Minibinder mutations against Campylobacter hominis PbCRM1

The target was putative cysteine repeat modular protein 1 (PbCRM1) from Campylobacter hominis.

Target sequence: MIFDELKEKLKLIPIANYAQIAQNGDYLIYDSSSRENANTQIRNFQIILARNTLEMETYSILKELKDMEDKIFRFESERRQTILNGVKSAFITNTLYAYIFSLEIKEKRVC

Starting binder sequence: GLSPEEQAQQARQEERARMLWDILLLVAEAFEGYDELGSEELKAAFRPQVEAIEAQFKHFPRVLAEDLARARETYREYRRQLRDLIEDIRAAQ

Modelled complex:
């Protein structure tokens, strides 16, 4: 299942919500699943890179963001469309900053 | 819903996030322009300004965490410096 692939290949910590983020790390939230039609399943995820702002270095974080974007698109395949709806940011605490990748995956069903 | 105080705190956190994100994008643009300079003479001419921008990035997140009013003032000056540097690098090419 794509959730397990994202978790394992990207080395993400699965969580239910942002309140579980207490330290630096790379996290995965499974937002929703819906059926677009008889043949297509849509799943929405968030990948969250949480970083302490007092420890960030500009070149390092910019490279991490680019590398994560590249890794996300490696999940594209014949049966799977990977859509990155954007990257945004938010403070979790005064010093813990989140880079949030909103990810939509459309998969063809196997009959 | 959120109380008025909770709404104000959320707005302050959103402002802080926008300021930091905007600075990161400007820093990325300045570093790309600097890296693309065609000669070592041009790189040497801009190196002090790039180093100053990099050093200020170590400072800005600390101000942002401690004092939003001071962070707003620092943000405006830092944004201006970054935009000036980006424009000066572009003009030198």
């Amino acid at each position: 299942m794509i959730f397990d692939e994202l978790k394992e290949k990207l080395k993400l910590i699965p969580i239910a919500n942002y309140a579980q983020i207490a330290q630096n790390g790379d996290y995965l939230i499974y937002d929703s699943s819906s059926r677009e039609n008889a043949n297509t399943q849509i799943r929405n995820f968030q990948i969250i890179l949480a970083r302490n702002t007092l420890e960030m270095e500009t070149y390092s974080i910019l490279k991490e963001l680019k590398d994560m974007e590249d890794k996300i698109f490696r999940f594209e395949s014949e049966r799977r469309q990977t859509i990155l709806n954007g990257v945004k940011s938010a403070f979790i605490t005064n010093t813990l900053y989140a880079y949030i990748f909103s990810l939509e995956i459309k998969e063809k069903r196997v009959c | 819903g959120l109380s008025p105080e909770e709404q104000a705190q959320q707005a302050r956190q959103e402002e802080r996030a926008r300021m930091l994100w905007d600075i990161l994008l400007l820093v990325a643009e300045a570093f790309e322009g600097y890296d693309e300079l065609g000669s070592e003479e041009l790189k040497a001419a801009f190196r002090p300004q790039v180093e100053a921008i990099e050093a200020q990035f170590k400072h800005f997140p600390r101000v942002l965490a401690e004092d939003l009013a001071r962070a707003r003032e620092t943000y405006r000056e830092y944004r201006r410096q970054l935009r000036d540097l980006i424009e000066d690098i572009r003009a030198a090419q």

All structures and outcomes here came from a structural model and are plausible predictions that have not been checked by experiment.

In the first trial, A28F in the binder's first helix came out ahead of the starting design in the prediction. The alanine had reached only target L62, whereas the phenylalanine lay against I61, L62 and L65, probably covering more of this hydrophobic patch on a target helix. Binder E32 also gained a salt bridge to target K66. This variant became the current lead.

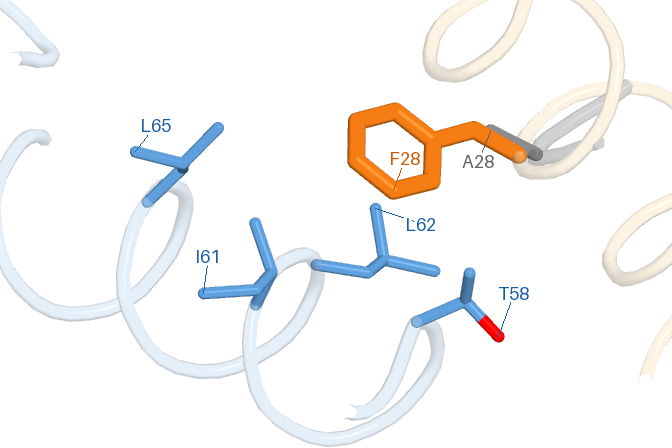
A28F beside target T58, I61, L62 and L65, with the old side chain gray, the new one orange and target residues blue. In every panel, a dashed line is a polar contact in that particular model; only those that persist from model to model count as bonds in the text.

R83L, in the third helix, was computed to be strongly unfavorable, and the model could no longer place the binder reliably. R83 had made no lasting contact with the target, so the interface offered no explanation. The mutation was dropped.

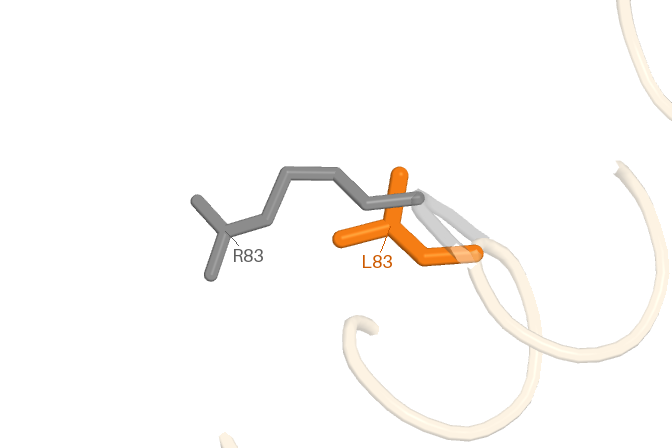
R83L, with no target residue near enough to draw.

With W21M, computed binding went down sharply and the binding mode became uncertain. The tryptophan had spanned target L65, V87, S89 and Y99, with a backbone hydrogen bond to Y97. A thin, flexible methionine probably could not replace a broad ring bridging the target's helix and strands, and W21 stayed.

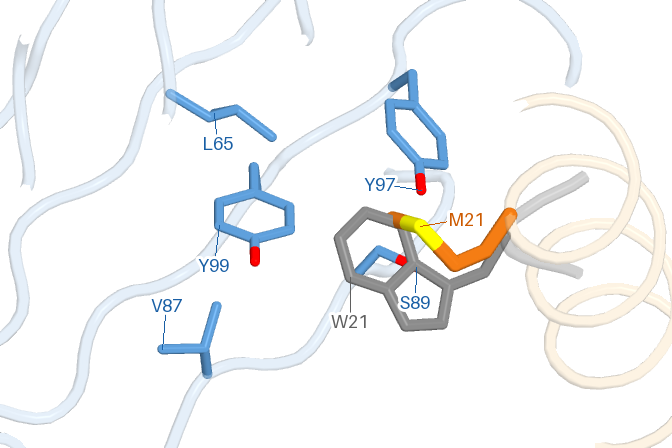
W21M among target L65, V87, S89, Y97 and Y99.

F57Y, in the second helix, came out behind the current lead in the prediction. The phenylalanine had rested on target M56 and T58, but the tyrosine kept only T58. Binder F28 also lost target I61 and L65, and binder D35 lost its hydrogen bond to target Y59. The added hydroxyl may have nudged the binder out of position, and it was not kept.

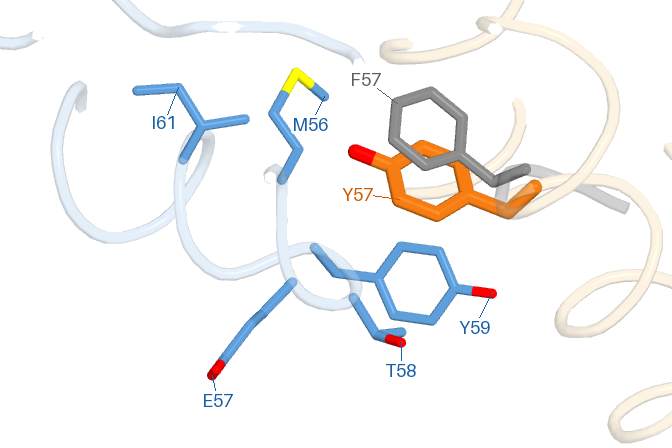
F57Y near target M56, E57, T58, Y59 and I61.

F28Y was computed to be unfavorable and was set aside. Of target I61, L62 and L65, the tyrosine retained only L62, and the salt bridge from binder E32 to target K66 disappeared. Burying a hydroxyl without a partner is costly, which may be why this patch favored the plain ring.

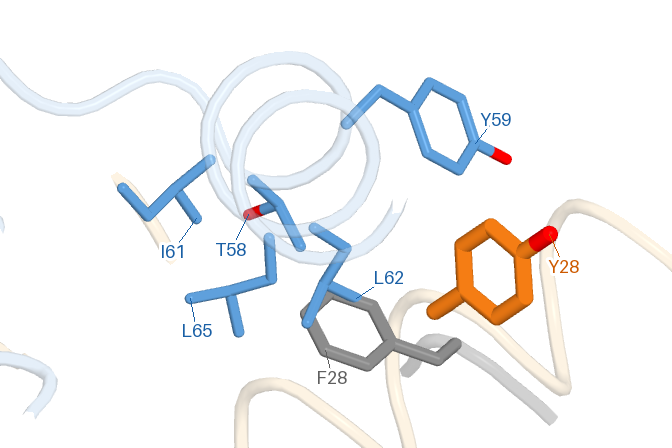
F28Y beside target T58, Y59, I61, L62 and L65.

A17Y fell far behind in the prediction, leaving no dependable model of the complex. The alanine had sat against target F91, with a backbone hydrogen bond to Y97. So close an approach to the target's strands probably left no room for a large ring. The current lead kept A17.

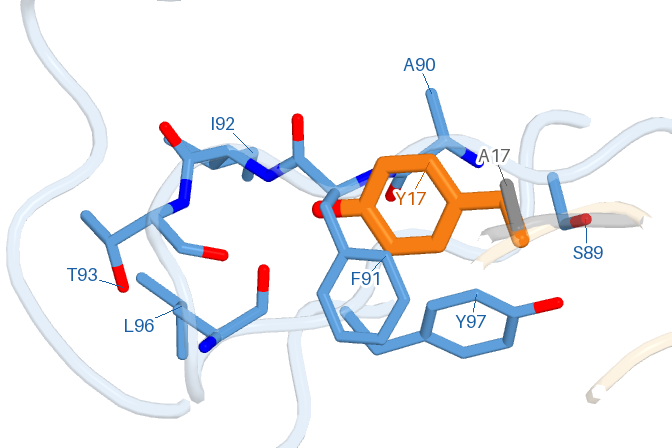
A17Y laid onto the earlier design's pose, with target S89, A90, F91, I92, T93 and Y97.

Computed binding dropped steeply with D35E, and the binder's placement became uncertain. The aspartate had formed a hydrogen bond with target Y59. Glutamate carries the same charge one carbon farther out, which might spoil that geometry, though this hardly explained so large an effect. D35 was retained.

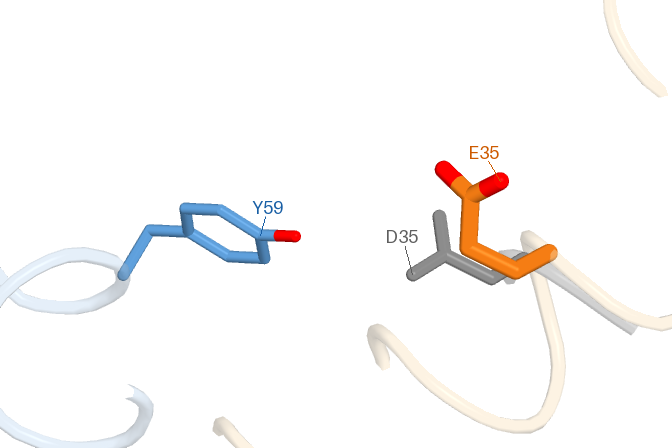
D35E next to target Y59.

L20F came out behind in the prediction and was dropped. The leucine had touched target F91 and Y97, and the phenylalanine added T53 and M56. Binder L24 gained target I61, and binder A65 gained contact and a backbone hydrogen bond with target N94, but binder W21 lost its backbone hydrogen bond to Y97. The larger ring may have shifted the helix, so that wider contact did not mean a better fit.

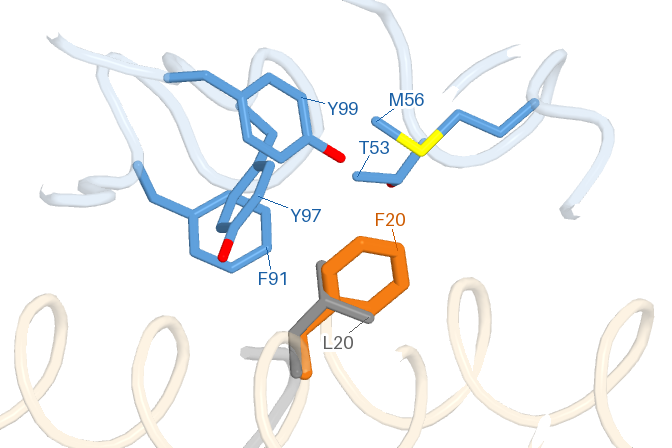
L20F among target T53, M56, F91, Y97 and Y99.

F57L was computed to be highly unfavorable, with no trustworthy arrangement of the two chains. Leucine is hydrophobic too, but it probably lacked the reach and flat face that phenylalanine presented to target M56 and T58. With tyrosine also behind, F57 remained.

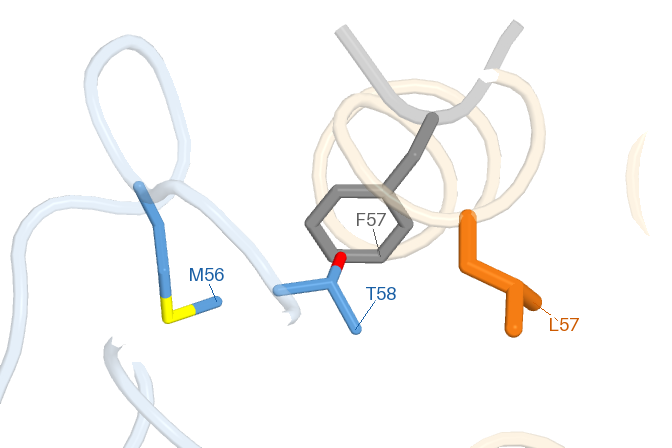
F57L beside target M56 and T58.

F31Y sent computed binding far down, and the model could not settle on a complex. The phenylalanine had lain against target T58 and Y59, where an extra hydroxyl may have been crowded or left without a partner. The mutation was discarded.

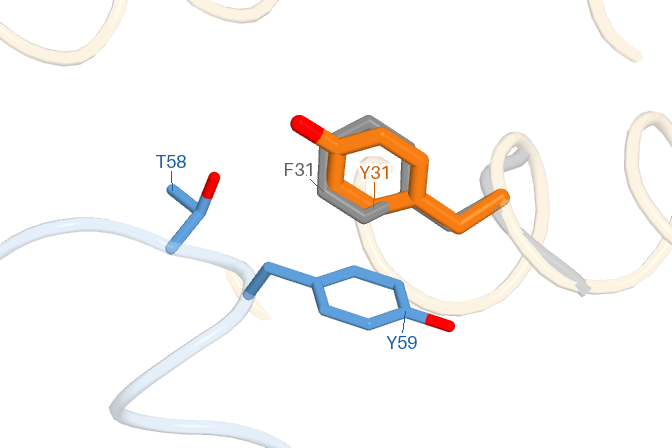
F31Y laid onto the earlier design's pose, with target T58 and Y59.

L25Q, in the first helix, came out ahead in the prediction and joined A28F in the current lead. Neither leucine nor glutamine held a steady contact with the target, so the contacts did not explain the gain. A polar side chain may simply have suited this position better.

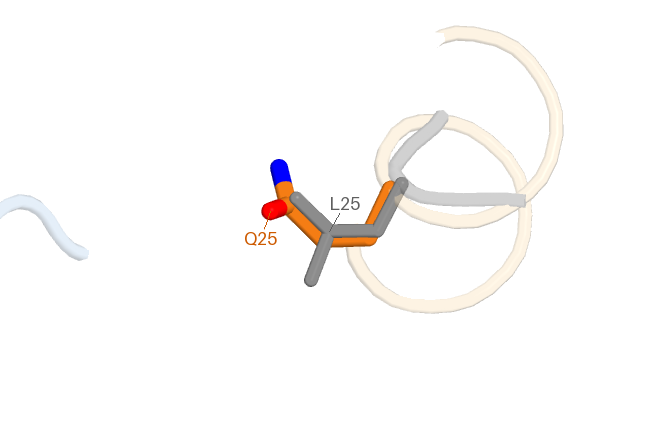
L25Q, with no target residue within drawing distance.

With P61N, in the second helix, computed binding went up greatly. The proline had only leaned on target T53, while the asparagine kept that contact and added a hydrogen bond to the T53 backbone. Binder F31 gained target L62, and binder E54 gained contact with target E57 and a hydrogen bond to the backbone of target T58. Binder Q13, E32 and D35 lost their polar links to target N94, K66 and Y59, respectively, so those links appeared dispensable. The gain may have come from the new hydrogen bonds, from relieving proline's constraint on the helix, or both. The current lead was now L25Q/A28F/P61N.

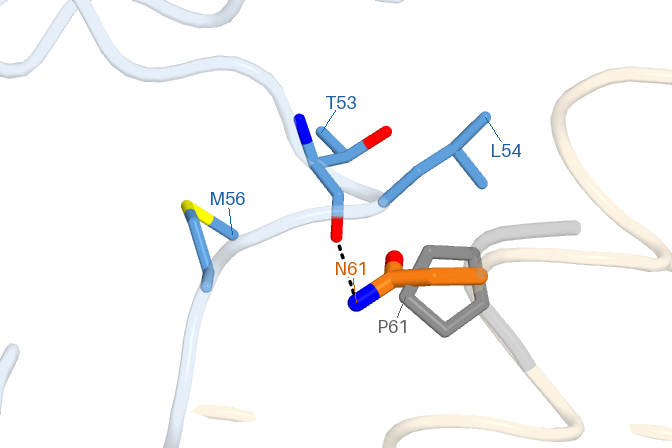
P61N beside target T53, L54 and M56.

E54P came out about level with the current lead in the prediction and was not adopted. The glutamate had contacted target E57 and T58, hydrogen bonding to the latter's backbone and side chain. The proline only grazed target T58 and Y59, and binder F31 lost target L62. The glutamate's hydrogen bonds therefore seemed to bring little net benefit.

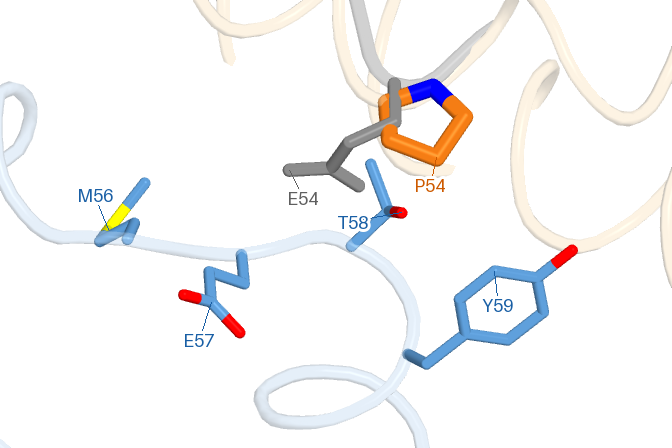
E54P near target M56, E57, T58 and Y59.

R16F, in the first helix, was computed to be unfavorable. The arginine had lain along target F91 and N94, hydrogen bonding to both the backbone and side chain of N94. The phenylalanine kept only F91, and binder A65 lost its backbone hydrogen bond to N94. Binder Q13 regained a hydrogen bond to N94, but that apparently did not compensate, and R16 stayed.

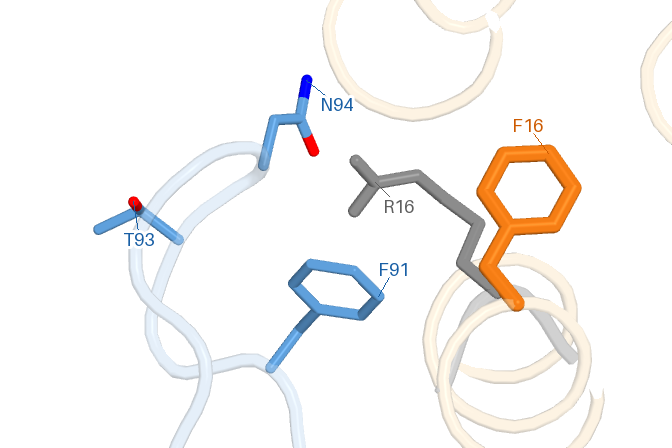
R16F near target F91, T93 and N94.

E54Y came out far behind in the prediction and was rejected. The tyrosine traded the glutamate's contacts with target E57 and T58 for Y59. Binder A17 lost its backbone hydrogen bond to target Y97, and binder F28 lost target I61 and L65. Since proline had been tolerated here, the likelier cause was the bulky ring displacing the binder rather than the missing glutamate.

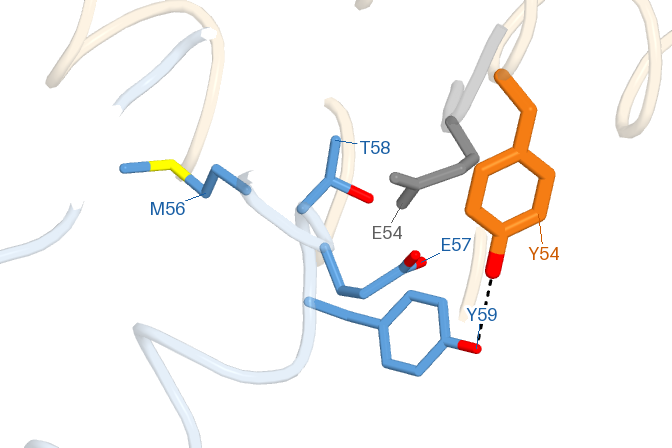
E54Y near target M56, E57, T58 and Y59.

R16D lowered computed binding severely and was not kept. Like phenylalanine, the aspartate touched only target F91, and both the arginine's bonds to target N94 and that of binder A65 were gone. A short, acidic side chain probably could neither donate hydrogen bonds to the loop nor cover F91 well, which would fit the larger loss.

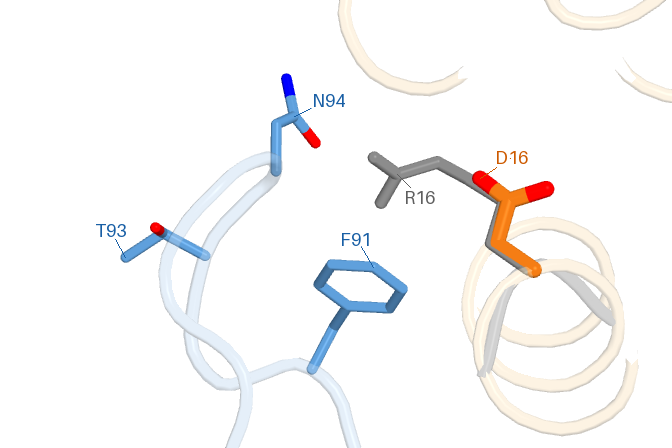
R16D near target F91, T93 and N94.

K58E, in the second helix, was computed to be unfavorable and was left out. The lysine had only brushed target E57, and the glutamate made no lasting contact. Repulsion between the two acidic side chains was a plausible cause.

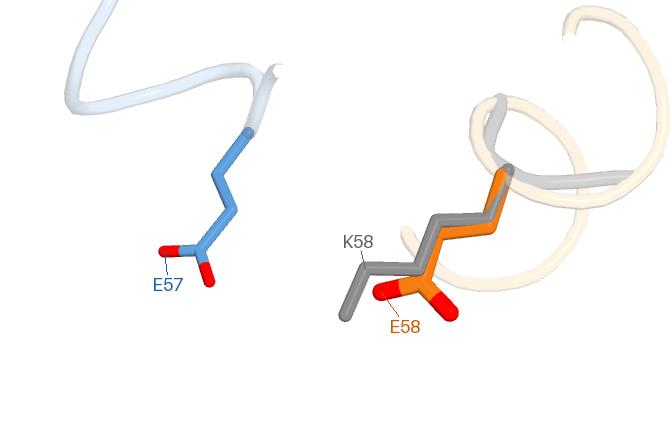
K58E near target E57.

K58M left computed binding essentially unchanged, and the current lead kept its lysine. The methionine lost the faint contact with target E57 at no evident cost. This suggested that avoiding a negative charge here mattered more than supplying a positive one.

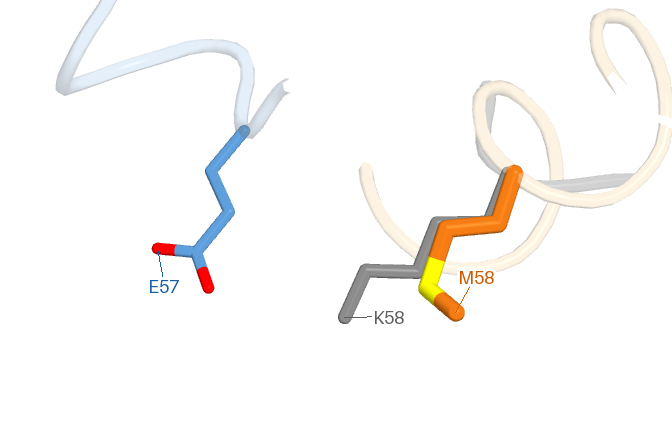
K58M near target E57.

The best design overall was L25Q/A28F/P61N, which came out far ahead of the starting design in the prediction and had a confidently modelled interface.

Final binder sequence: GLSPEEQAQQARQEERARMLWDILQLVFEAFEGYDELGSEELKAAFRPQVEAIEAQFKHFNRVLAEDLARARETYREYRRQLRDLIEDIRAAQ

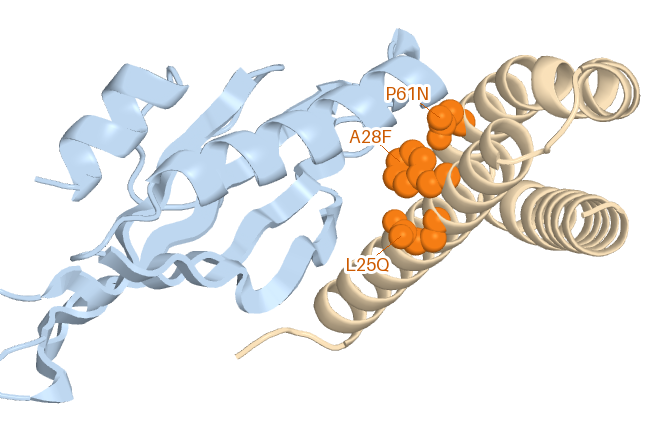
The final complex, with the target pale blue, the binder pale orange and the side chains changed from the start as orange spheres.

The predictions favored a binder that covered this target's hydrophobic surface with closely fitted aromatic side chains. These were W21 against target V87, S89 and Y99, F28 against target I61, L62 and L65, F31 against target T58, Y59 and L62, and F57 against target M56 and T58. Beside the target's strands, small A17 and medium-sized L20 did better than rings. Around this core, the model preferred hydrogen bond donors able to reach the target's backbone, namely R16 at target N94 and N61 at target T53. It also favored glutamine over leucine at binder position 25, for reasons the contacts did not show.

The changes to avoid in the binder, according to the predictions, were tyrosine at 28, 31 or 57, smaller side chains at 21 or 57, bulky rings at 16, 17, 20 or 54, and negative charge at 16 or 58. D35 and R83 were best left alone, although neither was part of the final interface.